# Review of a minibinder against a bacterial iron-molybdenum cofactor biosynthesis domain

The starting design was an 85-residue minibinder set against a bacterial dinitrogenase iron-molybdenum cofactor biosynthesis domain-containing protein.

Target: MKIAIPIENGMMCSHFGHASQFAIIDVEDGNIAKTQLLTPPPHEPGSLPRWLHELGTTHIICGGIGGRAVELMASAGIQVVAGVTGTDPAQLMEDFLANRLRGIAGPTCQGHDEEGHQCRH

Starting binder: GLTMEKKDGFYYLVETRKLTEKNKELFYRLVRYALFGGGLPLKNPKDYFELKVVENSDGTITLLVKANSEKIAKEFVEFYKENAQ

Computed backbone of the complex, before any changes:
């Protein structure tokens, strides 16, 4: 597995499209074997799901995500875990690996459905 | 300890130990918490940091770090000293 978490100032960002960095976590045999902190590509429609696909990402954990981004993640074979309320990436990964993390596979907001666009709640 | 090498604008840190249950628990704990448990500064969006554990076929285990700044590499050295007890 390879898990992506959008990061701002060391914590999970409120919306995946607003992240200045991504944590990319490789899990092998139930262990976190590698962690990376990477700068995403310049913001353009579809750039983040395509980049995450190219990295071999299997899952994304996020708070906010729009419908268009969810469709692009699904097309790239990336499972979405959205609407997550925690912000500490270490705790999020512990909960994810223990099957305690509760999120939704679908979009968490309406209005703007591109990466980086404001969502209204 | 960790040995440091600077090459092509990156700082590499390496520590190899015997592959024991204690050393496995230590290295996998470091991978889990170094980025997120408050051990490293995550100040610049251009910062590069990579931390990896490799279990070697010769019965050793290696912790590998790659960073694009000396500050990040030095902060990891201090994190390692505090957490490798």
């Amino acid at each position: 597995m390879k898990i992506a978490i959008p990061i701002e100032n060391g914590m999970m960002c409120s919306h995946f499209g607003h992240a200045s960095q991504f944590a990319i976590i490789d899990v092998e045999d139930g262990n976190i074997a590698k962690t990376q902190l990477l700068t995403p590509p310049p913001h353009e429609p579809g750039s983040l799901p395509r980049w995450l696909h190219e990295l071999g990402t299997t899952h994304i954990i996020c708070g906010g995500i729009g419908g268009r981004a969810v469709e692009l993640m699904a097309s790239a074979g990336i499972q979405v875990v959205a609407g997550v309320t925690g912000t500490d990436p270490a705790q999020l990964m512990e909960d994810f690996l223990a099957n305690r993390l509760r999120g939704i596979a679908g979009p968490t907001c309406q209005g703007h459905d591109e990466e980086g666009h404001q969502c209204r709640h | 300890g960790l040995t440091m090498e600077k090459k092509d604008g990156f700082y590499y840190l390496v520590e190899t130990r015997k592959l024991t249950e204690k050393n496995k628990e230590l290295f996998y704990r470091l991978v889990r918490y170094a980025l997120f448990g408050g051990g490293l500064p995550l100040k610049n969006p251009k910062d590069y940091f990579e931390l990896k554990v490799v279990e070697n076929s010769d019965g050793t285990i290696t912790l590998l770090v790659k960073a694009n700044s000396e500050k990040i590499a030095k902060e990891f050295v201090e994190f390692y000293k505090e957490n490798a007890q």

The binder's third strand paired with a target strand, with binder F49, L51 and V53 making backbone hydrogen bonds to target L37, T35 and A33. Binder Y28, V31 and R32, in the first helix, lay over target N31 to K34. In the following loop, binder L35 covered target T35 to L37, and binder F36 reached target A23, I25, P89 and A90.

All structures and shifts in binding described here were computed, not measured. Changes always refer to the binder, and the parent is the best design at that point.

## L35F, E50Y, L51A and V53S

The L35F/E50Y/L51A/V53S mutant was expected to bind far less tightly than the parent. It could not be placed reliably on the target. Alanine and serine form strands less readily than leucine and valine, so the pairing may have suffered, though the added aromatics could also be responsible.

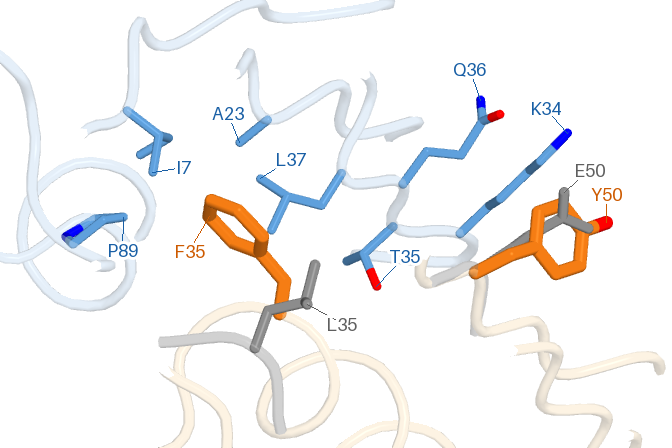
L35F and E50Y near target K34 to L37, with old side chains gray, new ones orange and target residues blue. The close-ups each come from a single predicted structure, whose polar contacts are dashed; some don't hold up in repeat predictions, and the text doesn't count them.

## F36T, L42E, L51F and K52W

Carrying F36T, L42E, L51F and K52W, the binder was severely impaired in predicted binding. Its position became uncertain. Threonine removed the ring that had reached target A23 and P89, and glutamate put a charge where leucine had met target L37, both plausible losses of hydrophobic contact.

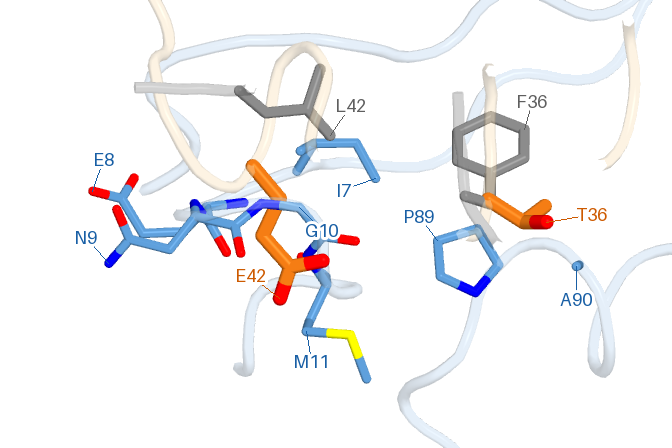
F36T and L42E overlaid on the parent's pose, near target I7 to M11, P89 and A90.

## L35A and L51K

Relative to the parent, L35A with L51K greatly weakened the modelled association. No dependable pose emerged. Alanine shortened a side chain that had covered target T35 to L37, while lysine brought charge to a hydrophobic strand position.

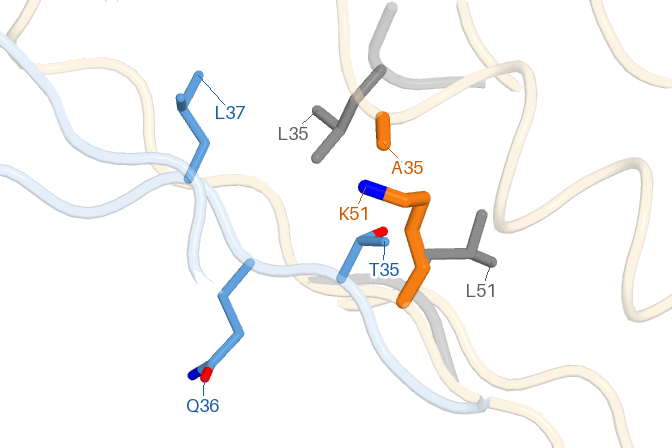
L35A and L51K overlaid on the parent's pose, beside target T35, Q36 and L37.

## Y28V, R32A, Y33F and F49W

The binder bearing Y28V, R32A, Y33F and F49W was predicted to engage the target far less tightly than the parent. Its placement was unresolved. Valine and alanine trimmed helix side chains that had rested on target N31 to A33, but their effect could not be separated from the aromatic swaps.

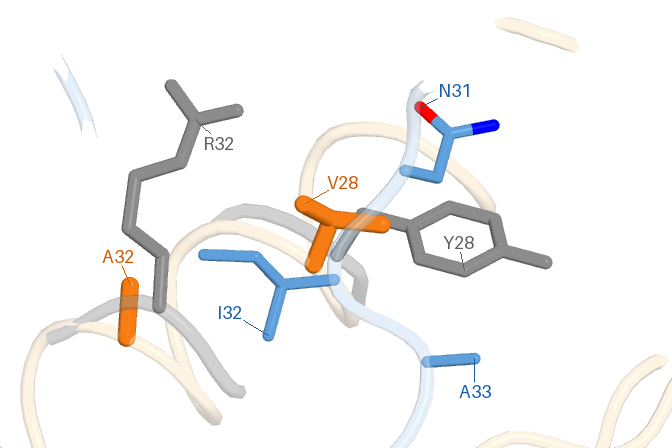
Y28V and R32A overlaid on the parent's pose, beside target N31, I32 and A33.

## P45E, E50D, L51M and S57K

If P45E, E50D, L51M and S57K were made, binding would probably be compromised. Binder E45 added a backbone hydrogen bond to target Q21, and M51 kept its strand pairing. However, the shorter D50 lost target K34 while bonding to Q36, and binder L35 and F36 lost target Q36 and I25, respectively. Binder K57 made no lasting contact.

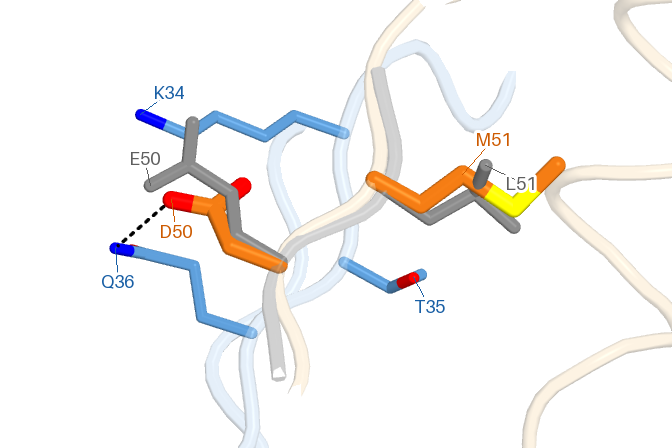
E50D and L51M beside target K34, T35 and Q36.

## Y28F and F49W

The Y28F/F49W mutant was expected to bind much less tightly than the parent. No trustworthy pose remained. Y28F removed a hydroxyl near target N31, and F49W enlarged the residue paired with target L37. Both mutants containing F49W fared badly, though it was never tested alone.

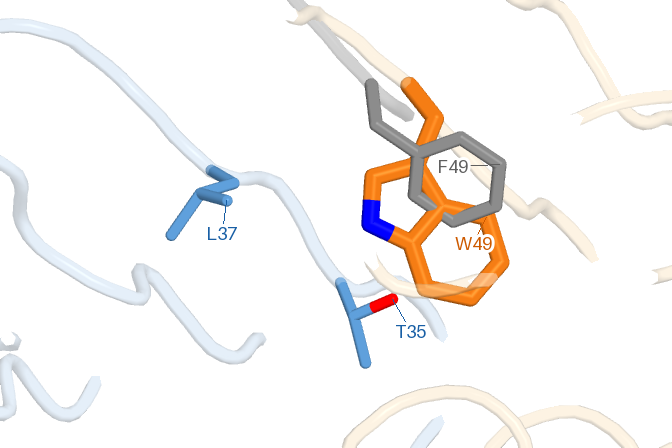
F49W beside target T35 and L37.

## L35Q

Carrying L35Q, the binder was strongly impaired in predicted binding. Glutamine formed a hydrogen bond to target T35 but gave up leucine's contacts with target Q36 and L37. The polar amide apparently made a poor substitute for a nonpolar side chain here.

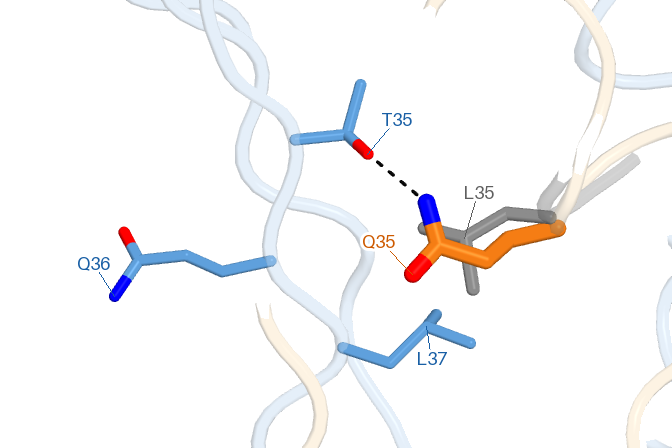
L35Q beside target T35, Q36 and L37.

## R32Y

Relative to the parent, R32Y sharply weakened the computed association. Arginine had lain against target I32, whereas the mutant had no reliable pose. A rigid ring may fit poorly where a flexible chain had served, though the lost charge could also matter.

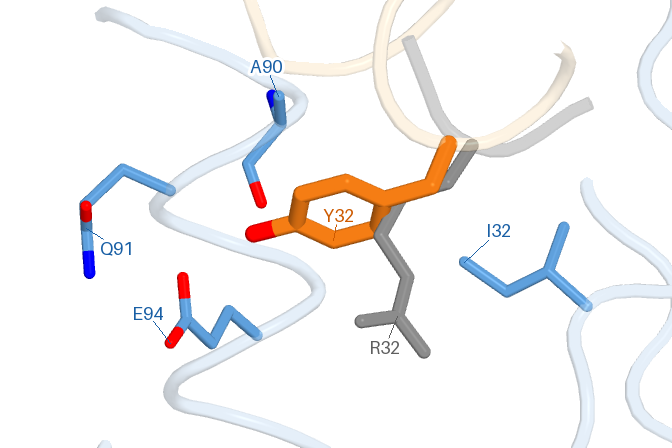
R32Y overlaid on the parent's pose, near target I32, A90, Q91 and E94.

## D47Y, Y48W, L51Y and K52Y

The binder bearing D47Y, Y48W, L51Y and K52Y was modelled as engaging the target far less tightly than the parent. Its docking was uncertain. Larger aromatics along the stretch facing target K34 to L38 may have crowded the paired strands.

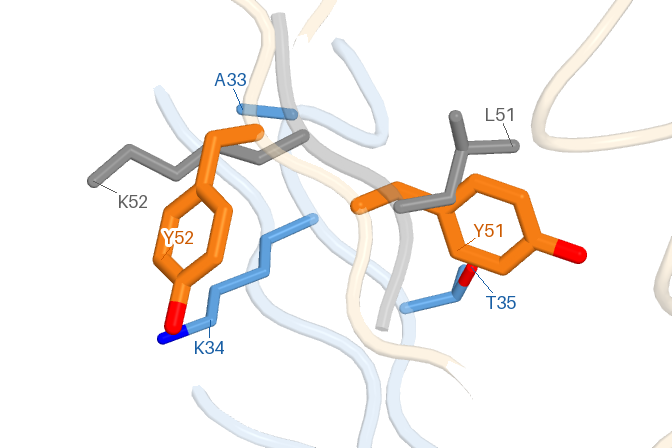
L51Y and K52Y overlaid on the parent's pose, beside target A33, K34 and T35.

## L51I and K52E

If L51I and K52E were made, binding would probably be improved, and this mutant became the parent. Binder I51 kept the backbone bond to target T35, and E52 still lay against target K34. Binder D47 gained a backbone bond to target Q21, while F36 lost target I25. Beta-branched isoleucine favors strands, and glutamate replaced a like charge beside the target lysine with an opposite one, so either could have helped.

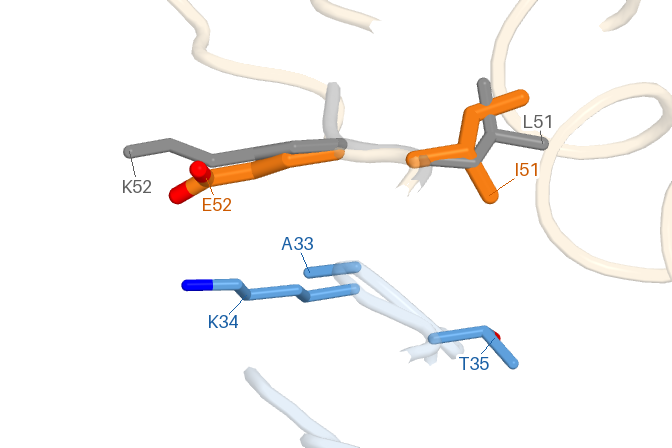
L51I and K52E beside target A33, K34 and T35.

## V31L

The V31L mutant was expected to bind less tightly than the parent. Leucine added contact with target A33 but lost the backbone bond that valine made to target T35 in the new parent. Binder Y28 also left target N31 and A33, suggesting that the longer side chain displaced the helix.

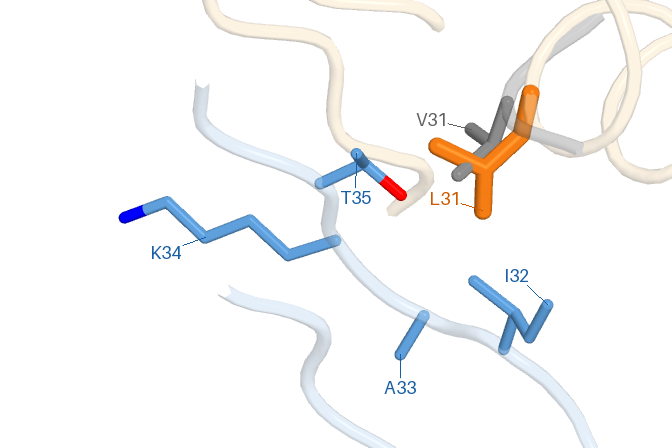
V31L beside target I32 to T35.

## I51M

Carrying I51M, the binder was impaired in predicted binding. The strand bond to target T35 survived, but binder V31 lost its own bond to that residue and binder L35 lost target L37. Flexible methionine may have supported the surrounding interface less well than isoleucine.

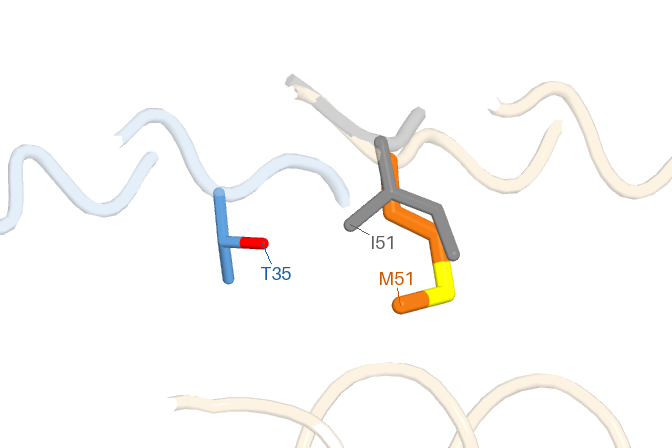
I51M beside target T35.

## L42R, K43H, P45Y and E52D

Relative to the parent, L42R, K43H, P45Y and E52D greatly weakened the predicted association. The binder could not be positioned with confidence. These changes altered loop residues meeting target L37, N9 and T39, and shortened the acid beside target K34. Charge at binder position 42 again accompanied a large loss, without being isolated.

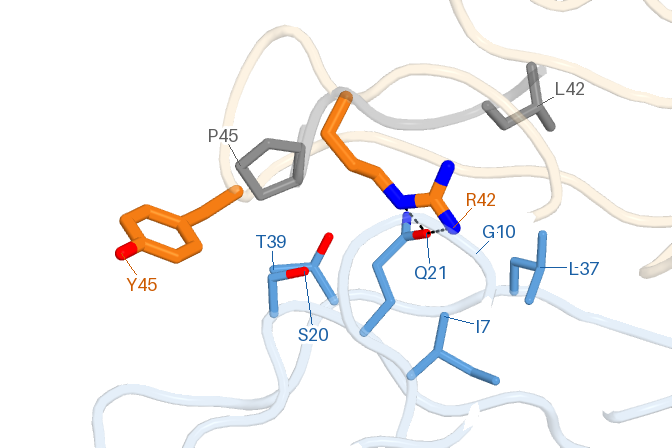
P45Y and L42R near target I7, G10, S20, Q21, L37 and T39.

## L35F, F36Y, K46A and E50F

The binder bearing L35F, F36Y, K46A and E50F was expected to engage the target far less tightly than the parent. Binder F35 reached target A23, but Y36 lost phenylalanine's contacts with target A23, T35 and P89, perhaps because its hydroxyl resisted burial. Binder F50 also forfeited the parent's salt bridge to target K34 and hydrogen bond to Q36.

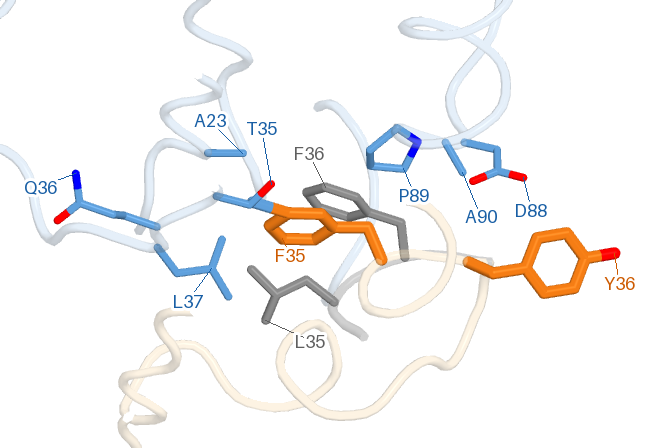
F36Y and L35F near target A23, T35 to L37 and D88 to A90.

## K43P, N44Q, F49S and I51A

If K43P, N44Q, F49S and I51A were made, binding would probably be badly compromised. Binder S49 lost the backbone pairing with target L37, while P43 and Q44 only grazed target N9 and Q21. Binder A51 stayed paired, but F36 and L42 lost target A23 and L37, respectively, consistent with a general loosening.

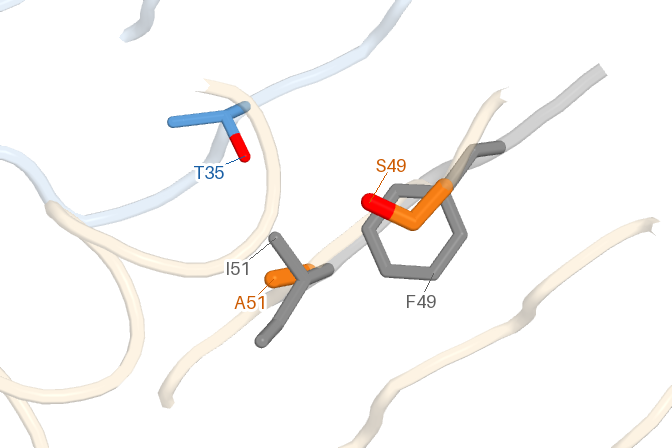
I51A and F49S, with target T35.

## L35P

The L35P mutant was expected to bind more tightly than the parent, and replaced it. Proline kept target T35 but lost L37, and binder P45 gained target S20. Binder Y28 lost target A33, and V31 lost its backbone bond. These contacts did not explain the gain; proline may have stiffened the loop in a suitable shape while keeping the position nonpolar.

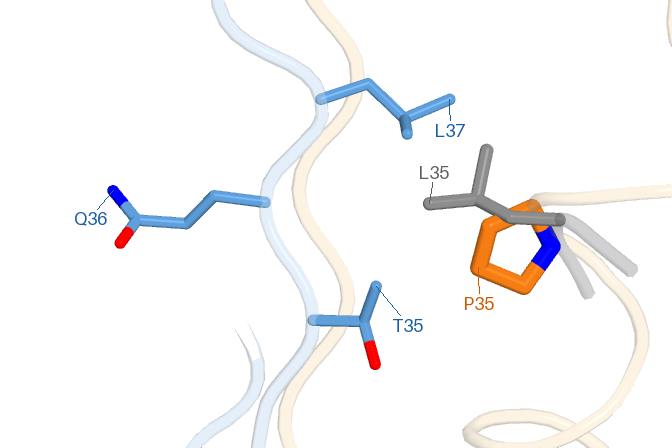
L35P beside target T35, Q36 and L37.

## N44Q, K46R, E50P and I51G

Carrying N44Q, K46R, E50P and I51G, the binder was severely impaired in predicted binding. No credible pose was found. Proline removed the acid that had bonded to target K34 and Q36, and proline followed by glycine would probably disrupt the pairing strand.

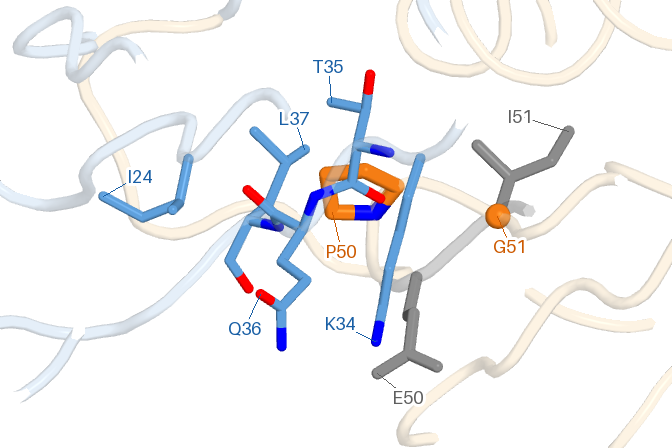
E50P and I51G overlaid on the parent's pose, near target I24 and K34 to L37.

## V14K, L42I, T62S and I72L

Relative to the parent, V14K, L42I, T62S and I72L strengthened the predicted association, and all were carried forward. Only position 42 contacted the target, with isoleucine meeting target L37 as leucine had. Binder V31 regained its backbone bond to target T35 and G37 gained one to target G10, while Y33 and P35 lost target A90 and T35, respectively. The loop may have settled differently, but no single change could be credited.

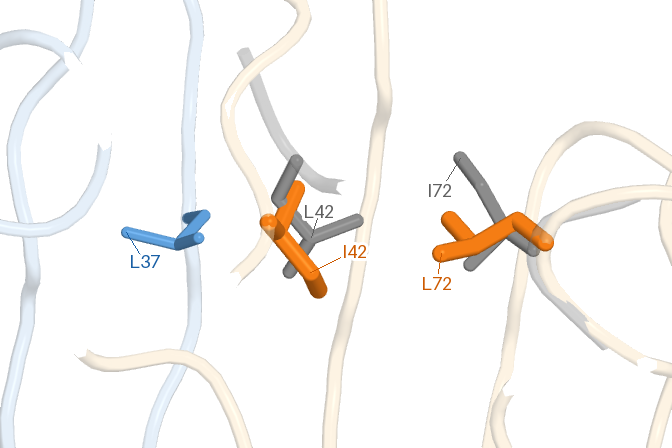
L42I and I72L, with target L37.

## V31M and I42L

The binder bearing V31M and I42L was predicted to engage the target far less tightly than the parent. Binder L42 still met target L37. Like leucine earlier, M31 gained target A33 but lost the backbone bond to T35, and binder Y28 and R32 left target N31 and I32. This again suggested a displaced helix, although the reversion at position 42 may have contributed.

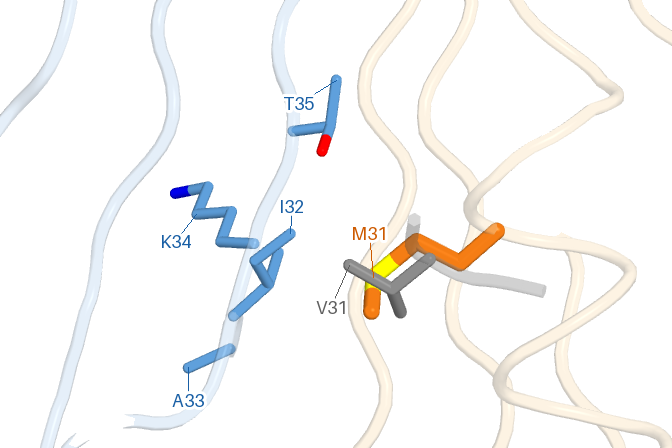
V31M beside target I32 to T35.

## The final design

The best design combined V14K, L35P, L42I, L51I, K52E, T62S and I72L. It was predicted to bind far better than the start, with a confidently modelled interface.

Final binder: GLTMEKKDGFYYLKETRKLTEKNKELFYRLVRYAPFGGGLPIKNPKDYFEIEVVENSDGTISLLVKANSEKLAKEFVEFYKENAQ

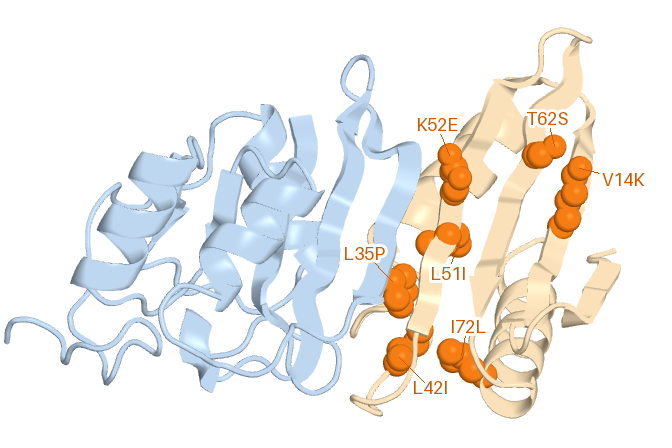
The final complex, with the target pale blue, the binder pale orange and side chains that differ from the start as orange spheres.

## What this target wants

The predictions favored an intact binder strand paired with target A33, T35 and L37, using the strand-friendly hydrophobic residues V53, I51 and F49. Between them, the preferred design placed E50 and E52 beside target K34, with E50 also bonding to target Q36. Changes that crowded this strand with larger aromatics or interrupted it with proline and glycine accompanied large predicted losses.

In the binder helix, the models preferred compact V31 to longer side chains, and R32 to tyrosine against target I32. In the loop, they favored proline at 35, phenylalanine at 36 against target A23 and P89, and a branched hydrophobic residue at 42 against target L37. Polar replacements at those loop positions looked best avoided, although only L35Q was tested alone.